A lone histidine sat in the middle of this binding site, on a strand surrounded by hydrophobic side chains. It belonged to our target, a HypC/HybG/HupF family hydrogenase formation chaperone from Candidatus Woesearchaeota. Every structure and outcome here was a computer prediction, based on a model's assessment of the interface rather than on measurement.

The target sequence was: MCLAIPGRIISISNKEAKADFGGVLRSVRLDFIDAKQGDFVLVHAGFAIAKLEEEEALSSLKTVKEAEERGQR

The starting binder was an antibody Fv: VH: QVQLVQSGPEVKKPGASVKVSCKASGYTFTSHFISWVRQAPGQGLEWLGWILPSRGFTNYAQKFQGRVTMTTDTSTSTASMELRSLRSDDTAVYYCARGLDIEEARYGGLPANKLDPWGQGTLVTVSS VL: DIQMTQSPVSLSASVGDRVTITCRASQSVGSELNWYQQKPGRAPKLLIYYASRLQTGGPSRFSGRGSETEFSLTISSLQPEDFATYYCQQEYNSPLTFGQGTKLEIK

Here is the predicted structure of the unmutated complex.
């Protein structure tokens, strides 16, 4: 699967956030965009660089889940 | 066709500054990060930082923090990198390279995290 | 910083050989790993991105594999024009970092 997984902002402290990438938590820097808890973001090199609309993010997550189900042996 | 064309070679003395420019054509300049990477003679590749022209966002490698400034001029589609307080070990070929398309990443769901294309390189020689 | 370690540092092979170059990351980079080819006196050229995707116009004899910390680049049938230095590079976290390079010499 080559699709990027969007991260959902779980919590924010200063200019750093914890984000959930399909069940994997990762620290993400918020130097460049205004994001709040619950937002979906694209991440590049550890930085949130864009917010995704919820529909787009949920569609991307659905595609990843379907690909994982097809890739199961 | 996408091109990055860099300014010509530079010879500098220790303590001076150098500014290398990189003129882009053939794509939407403001939507892509530009990275700067250098290569000392006979050595590997070392990333200095990137800039996003649309927002002026910059991130520099810690090694160069305080000595490097990256800027863009969107009216001429030109990125520039200035390195100050030059030392002899700053002698290298300096490359600009086009990075992630933030607009395609936002709507495509598949960011192309890659450096393509690269400029032809600019030799900066620092000697006393 | 994420260190990228390539193996071997150099190798020699014959036209037609299958060669594999490896790249190890000091921590997981997911699939955010690229491969570049650089010939003497020229800028690096992208071959593989996102671990396994061949760049448009790249020769099909090049393939990439791996995820997380272990990656490889394979040339299925070595050609004379493949004489170059190959670099892996991660884009998972700033600073972006490259492996030290693998010089491929053709016998």
């Amino acid at each position: 699967m080559c699709l990027a997984i969007p991260g959902r902002i779980i919590s924010i402290s200063n200019k750093e956030a914890k984000a959930d990438f399909g069940g994997v938590l990762r620290s993400v820097r918020l130097d460049f965009i205004d994001a709040k808890q619950g937002d979906f973001v694209l991440v590049h090199a550890g930085f949130a660089i864009a917010k995704l609309e919820e529909e787009e993010a949920l569609s991307s997550l659905k595609t990843v889940k379907e690909a994982e189900e097809r890739g199961q042996r | 066709q996408v091109q990055l064309v860099q300014s010509g070679p530079e010879v500098k003395k220790p303590g001076a500054s150098v500014k290398v420019s990189c003129k882009a054509s053939g794509y939407t300049f403001t939507s892509h990060f530009i990275s700067w990477v250098r290569q000392a003679p006979g050595q590997g590749l070392e990333w200095l930082g990137w800039i996003l022209p649309s927002r002026g966002f910059t991130n520099y490698a810690q090694k160069f923090q305080g000595r490097v400034t990256m800027t863009t001029d969107t009216s001429t589609s030109t990125a520039s990198m200035e390195l100050r307080s030059l030392r002899s070990d700053d002698t290298a070929v300096y490359y600009c390279a086009r990075g992630l398309d933030i607009e395609e990443a936002r709507y495509g769901g598949l960011p192309a995290n890659k450096l393509d294309p690269w400029g032809q390189g600019t030799l900066v020689t620092v000697s006393s | 910083d994420i260190q990228m370690t390539q193996s071997p540092v150099s190798l020699s092979a014959s036209v037609g050989d299958r060669v594999t170059i490896t790249c190890r990351a000091s921590q997981s980079v997911g699939s955010e790993l690229n491969w570049y080819q650089q010939k003497p006196g020229r800028a690096p050229k992208l071959l593989i991105y996102y671990a396994s995707r061949l760049q448009t116009g790249g020769p099909s004899r090049f393939s990439g594999r791996g995820s997380e910390t272990e990656f490889s680049l394979t040339i299925s049938s070595l050609q004379p024009e493949d004489f170059a230095t190959y670099y892996c590079q991660q884009e998972y976290n700033s600073p972006l970092t490259f492996g030290q390079g693998t010089k491929l010499e053709i016998k």

I'll mark binder residues HC or LC, for heavy and light chain, numbered sequentially along each chain rather than by an antibody scheme.

In the starting model, that histidine, target H44, lay against HC F33, HC L100 and LC E91 and formed a hydrogen bond with HC N113. CDR-H2 covered target F32 and F47, while CDR-L3 made hydrogen bonds to target R26, A45 and G46. This design was our first incumbent, the best so far, from which candidates were made.

## Candidate 1

We began with HC I102→T, HC G109→W and LC Y92→G. The isoleucine had rested on target I49, and the glycine had no regular partner. The tyrosine had leaned on target R26, with its backbone hydrogen-bonded to R26 and G46.

This candidate was predicted to bind far worse and was dropped. The model could not place it reliably, so we had no new contacts to inspect and could blame no single mutation.

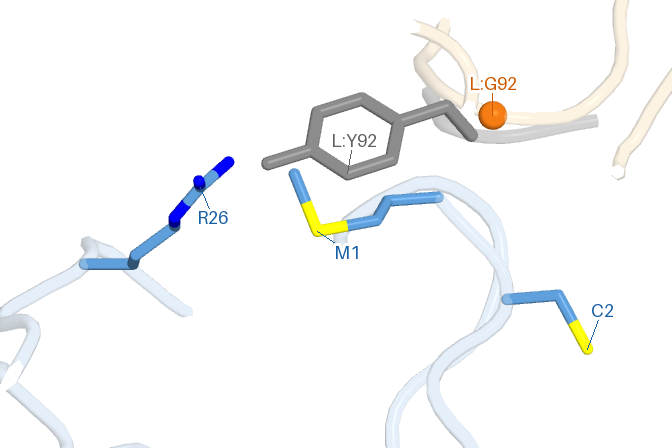
LC Y92→G is shown near target M1, C2 and R26, with the old side chain gray, the new one orange and the target's residues blue. Dashes in these pictures mark polar contacts in a single prediction; a bond that most other predictions lack is treated as absent in the text.

## Candidate 2

Next came HC F57→L, HC R106→K and LC E91→D. The phenylalanine had contacted target F32 and the glutamate target H44, while the arginine only grazed target L42, A50, K51, L52 and E56.

The modelled interface deteriorated, and the incumbent stayed. No dependable arrangement emerged. Each replacement shortened a side chain, so lost reach was a possible cause.

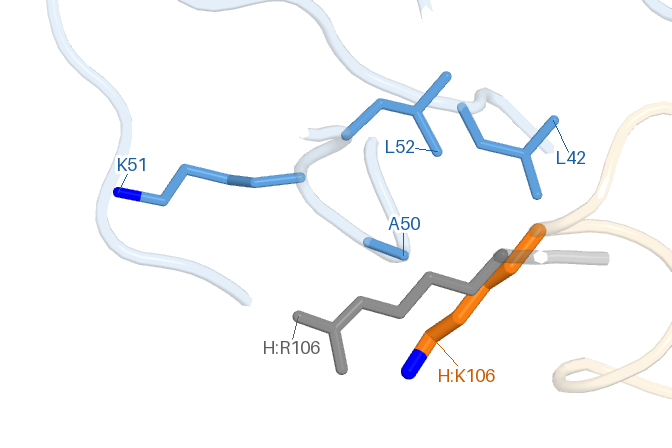
HC R106→K is shown beside target L42, A50, K51 and L52.

## Candidate 3

Here HC R106→S came with HC Y107→F and LC L96→N. All three originals had made only glancing contacts: the arginine around target L52, the tyrosine with target E56, and the leucine with target A45.

Predicted binding was far worse, and none of these mutations was kept. With no trustworthy model of the complex, the contacts could not tell us why.

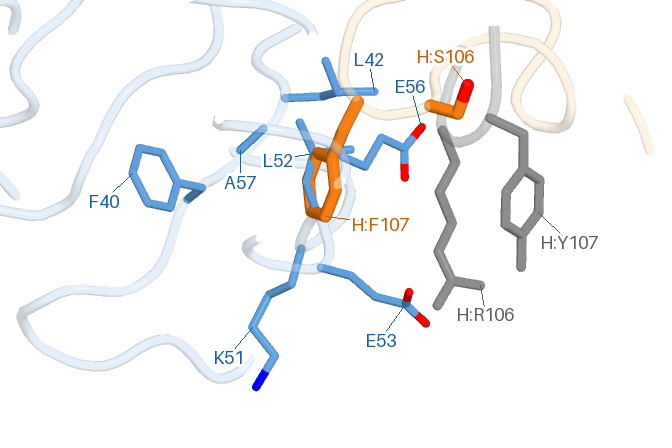
HC R106→S and HC Y107→F are laid onto the incumbent's pose, near target L42, K51, L52 and E56.

## Candidate 4

HC L115→S changed a single residue near the base of CDR-H3, where the leucine had made no consistent contact with the target.

The modelled interface improved, and this became the incumbent. The serine stayed clear of the target too, but LC L96 now settled against target A45. The effect was presumably indirect, perhaps a change in how the loop sat between the antibody's domains.

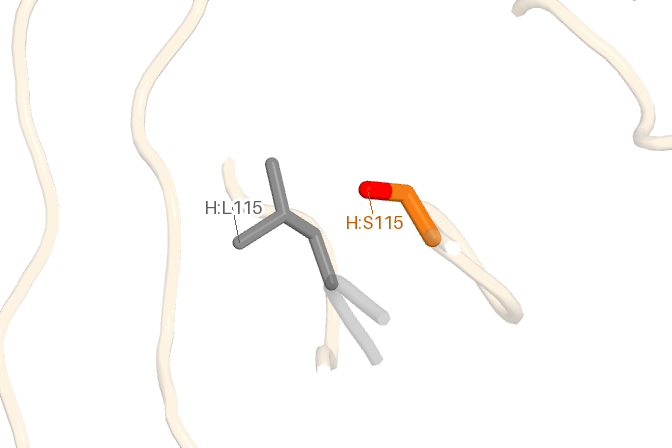
HC L115→S is shown, with no target residue near enough to draw.

## Candidate 5

In the same loop, HC A112→I enlarged an alanine that had just brushed target C2.

Predicted binding was essentially unchanged, so the alanine stayed. The isoleucine found no lasting partner on the target, which suggested that extra bulk had little to offer here.

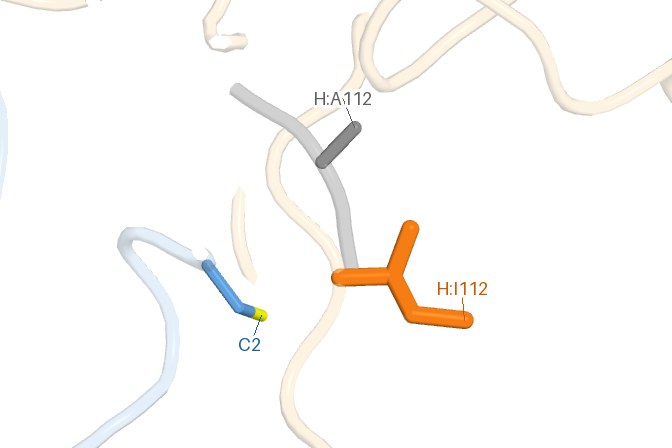
HC A112→I is shown near target C2.

## Candidate 6

LC Y92→H replaced the tyrosine that lay against target R26 and used its backbone to bond with R26 and G46.

The modelled interface held about level, and the incumbent remained. Histidine kept the packing on target R26 and the bond to G46 but lost the bond to R26, while LC Y50 gained contact with target L3. Another flat, polar ring could apparently do much the same job.

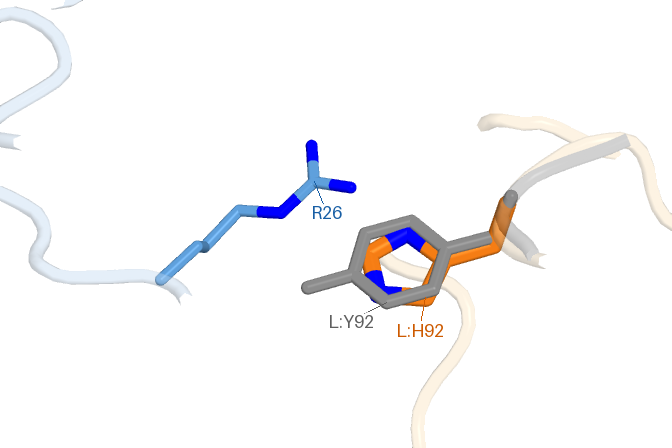
LC Y92→H is shown beside target R26.

## Candidate 7

This candidate combined HC P111→I, LC Y92→F and LC S94→M. In the incumbent, the proline skimmed target C2, the tyrosine held target R26 and G46, and the serine shared a backbone hydrogen bond with target A45.

The modelled interface deteriorated sharply, leaving no reliable placement, and the candidate was discarded. Losing a rigid proline or crowding CDR-L3 might have disturbed the loops, but those effects could not be separated.

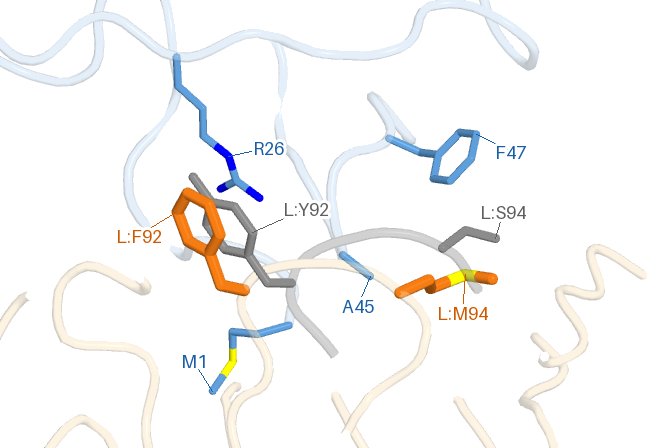
LC Y92→F and LC S94→M are shown with target M1, R26, A45 and F47.

## Candidate 8

Then came HC F57→Y, HC L110→E and HC N113→P. By now the phenylalanine covered target F32, I33 and I49, the leucine lay on target L3 and A4, and the asparagine still hydrogen-bonded to target H44.

The candidate was predicted to bind about as well as the incumbent, which stayed. Tyrosine retained target F32 and I49, but glutamate only grazed target C2, and proline scarcely reached H44. Either the lost contacts mattered little, or gains and losses cancelled.

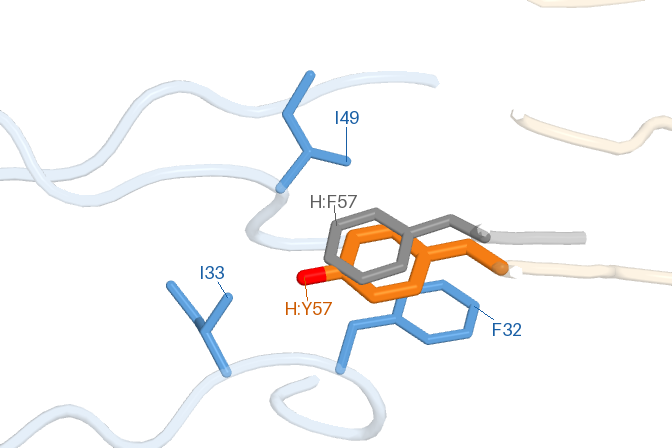
HC F57→Y is shown against target F32, I33 and I49.

## Candidate 9

HC R55→S shortened a CDR-H2 arginine that had lightly touched target I33 and I49.

It was predicted to bind worse and was set aside. Serine lost touch with the target, although contacts appeared elsewhere, at target H44, L42 and T63. The contacts alone did not explain the decline; length or positive charge may have mattered.

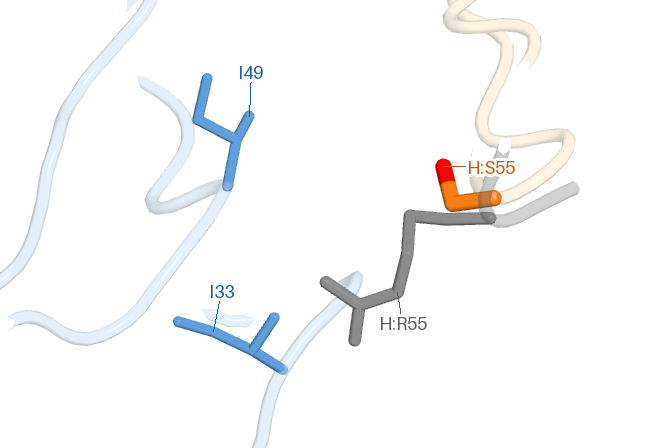
HC R55→S is shown near target I33 and I49.

## Candidate 10

Two residues along, HC F57→P replaced the ring spanning target F32, I33 and I49.

The modelled interface deteriorated, so the phenylalanine was retained. Proline reached only target F32. It was probably too compact to cover this hydrophobic patch, and its constrained backbone may also have strained the loop.

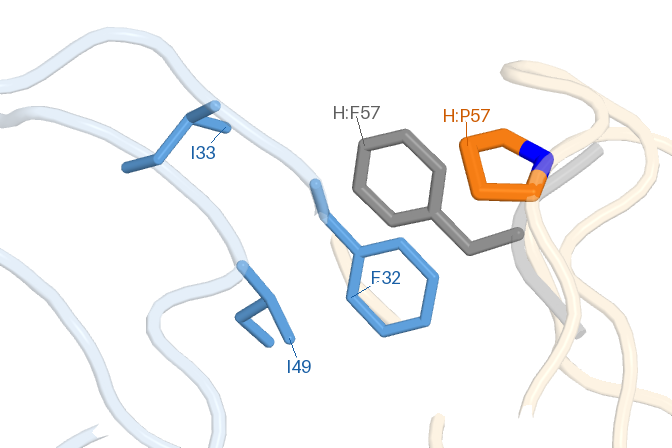
HC F57→P is shown with target F32, I33 and I49.

## Candidate 11

HC R106→L removed an arginine that, in this incumbent, pressed on target L42 and L52, hydrogen-bonded to the K51 backbone and formed a salt bridge with E56.

Predicted binding hardly moved, and the arginine stayed. Leucine kept only target L52, but HC A105 met target L42, HC W50 met target H44, and the HC G108 backbone bonded to target S60. Those gains may have compensated, and salt bridges often add little when water competes for the charges.

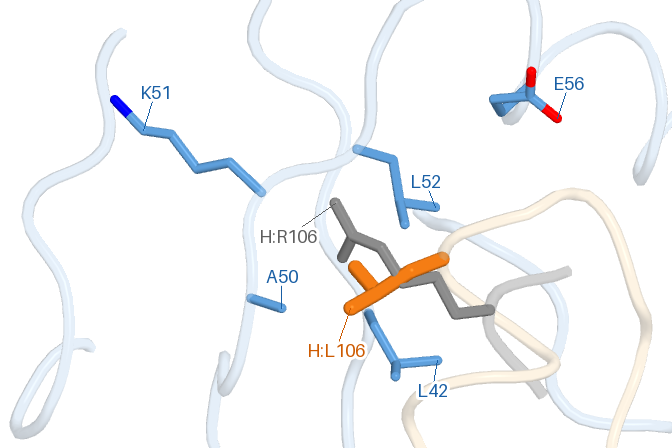
HC R106→L is shown among target L42, A50, K51, L52 and E56.

## Candidate 12

HC L100→H took us back to the centre, where the leucine had rested against target H44.

This one was predicted to bind better and took over as incumbent. The new histidine lay against target L3 instead. HC W50 traded target F47 for H44, and the HC G108 backbone bonded to target S60, while LC Y50 let go of target C2. The flat, polar ring may have allowed a better fit across several loops.

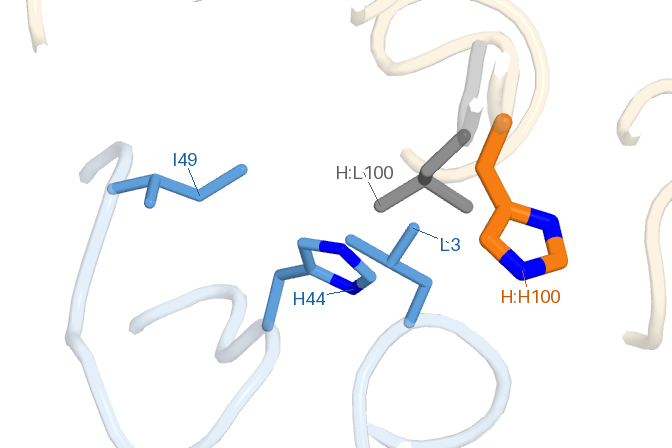
HC L100→H is shown with target L3, H44 and I49.

## Candidate 13

LC E91→L put a hydrophobic side chain where glutamate now only brushed target H44 and A45.

The modelled interface deteriorated, and the glutamate was kept. Leucine faintly touched target A45, and the bond from HC G108 to target S60 disappeared, despite extra packing by HC W50 and HC P111. A long polar side chain may have been the better neighbour for the target's histidine.

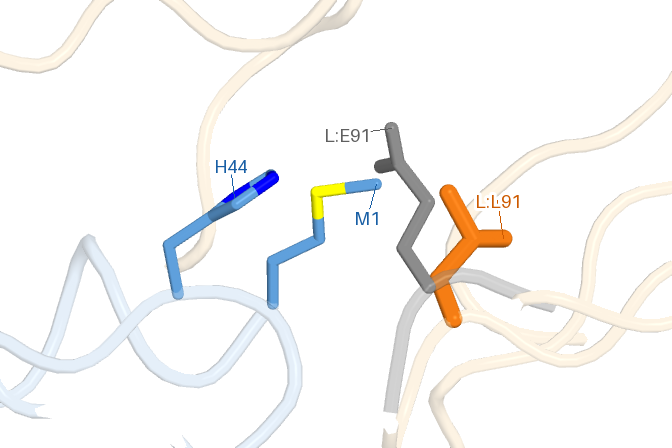
LC E91→L is shown near target M1 and H44.

## Candidate 14

In CDR-H1, HC F33→L replaced a ring that had bridged target H44 and I49.

The prediction was for worse binding, so the incumbent stood. Leucine held target H44 but lost I49. HC H100 gained packing and a hydrogen bond with target H44, and HC A105 met target L42, while HC G108 lost its bond to target S60. The broad ring was probably needed to span both partners.

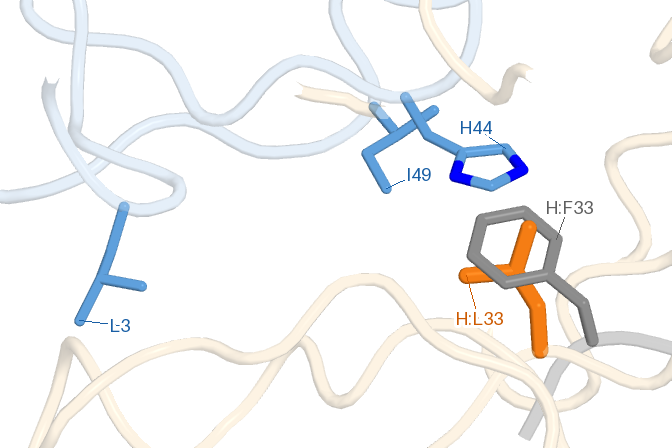
HC F33→L is shown beside target L3, H44 and I49.

## Candidate 15

HC R55→K, HC F57→Y and HC N59→S all fell in CDR-H2. The arginine had grazed target I33 and I49, the phenylalanine had covered both along with F32, and the asparagine had touched target F47.

The modelled interface improved, and all three were carried forward. Lysine skimmed target I49, tyrosine and serine kept their predecessors' partners, and HC W50 added target A45 and F47. The smaller serine might have made room for the tryptophan, though no mutation could be credited alone.

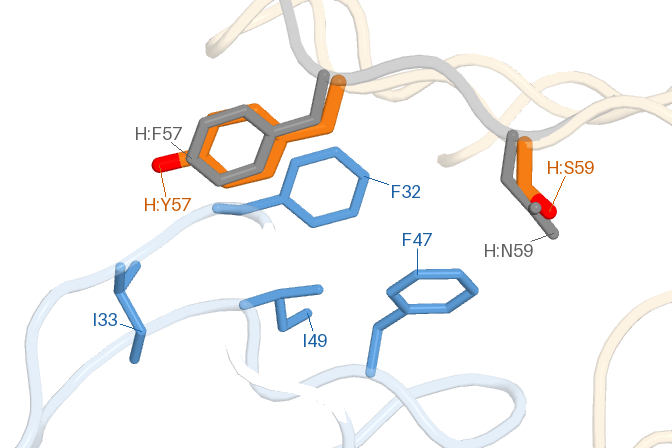
HC F57→Y and HC N59→S are shown with target F32, I33, F47 and I49.

## The overall picture

The best design was candidate 15, carrying HC R55→K, F57→Y, N59→S, L100→H and L115→S. It was predicted to bind far better than the start, with a confidently modelled interface.

Its sequence was: VH: QVQLVQSGPEVKKPGASVKVSCKASGYTFTSHFISWVRQAPGQGLEWLGWILPSKGYTSYAQKFQGRVTMTTDTSTSTASMELRSLRSDDTAVYYCARGHDIEEARYGGLPANKSDPWGQGTLVTVSS VL: DIQMTQSPVSLSASVGDRVTITCRASQSVGSELNWYQQKPGRAPKLLIYYASRLQTGGPSRFSGRGSETEFSLTISSLQPEDFATYYCQQEYNSPLTFGQGTKLEIK

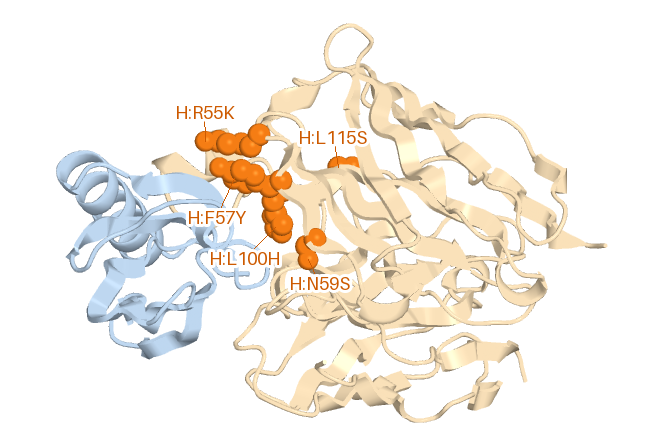
The whole final complex is shown, with the target pale blue, the binder pale orange and the side chains changed from the start as orange spheres.

So what did this target want? The predictions favored aromatic rings around its histidine and hydrophobic patch: HC F33 across target H44 and I49, HC W50 over target F32, H44, A45 and F47, and phenylalanine or tyrosine at HC 57. They also preferred histidine to leucine at HC 100, serine to leucine at HC 115, a long positive side chain at HC 55 and glutamate at LC 91.

Polar contacts surrounded that core. CDR-L3 bonded to target R26, A45 and G46, LC E32 engaged target M1, C2 and R26, and the CDR-H3 backbone bonded to target A4, S60 and T63. Histidine at LC 92 and leucine at HC 106 were tolerated.

The predictions argued against shrinking the rings at HC 33 and HC 57, and against treating lightly touching charged residues as spare. They also disfavored every candidate that changed CDR-H3 and CDR-L3 together.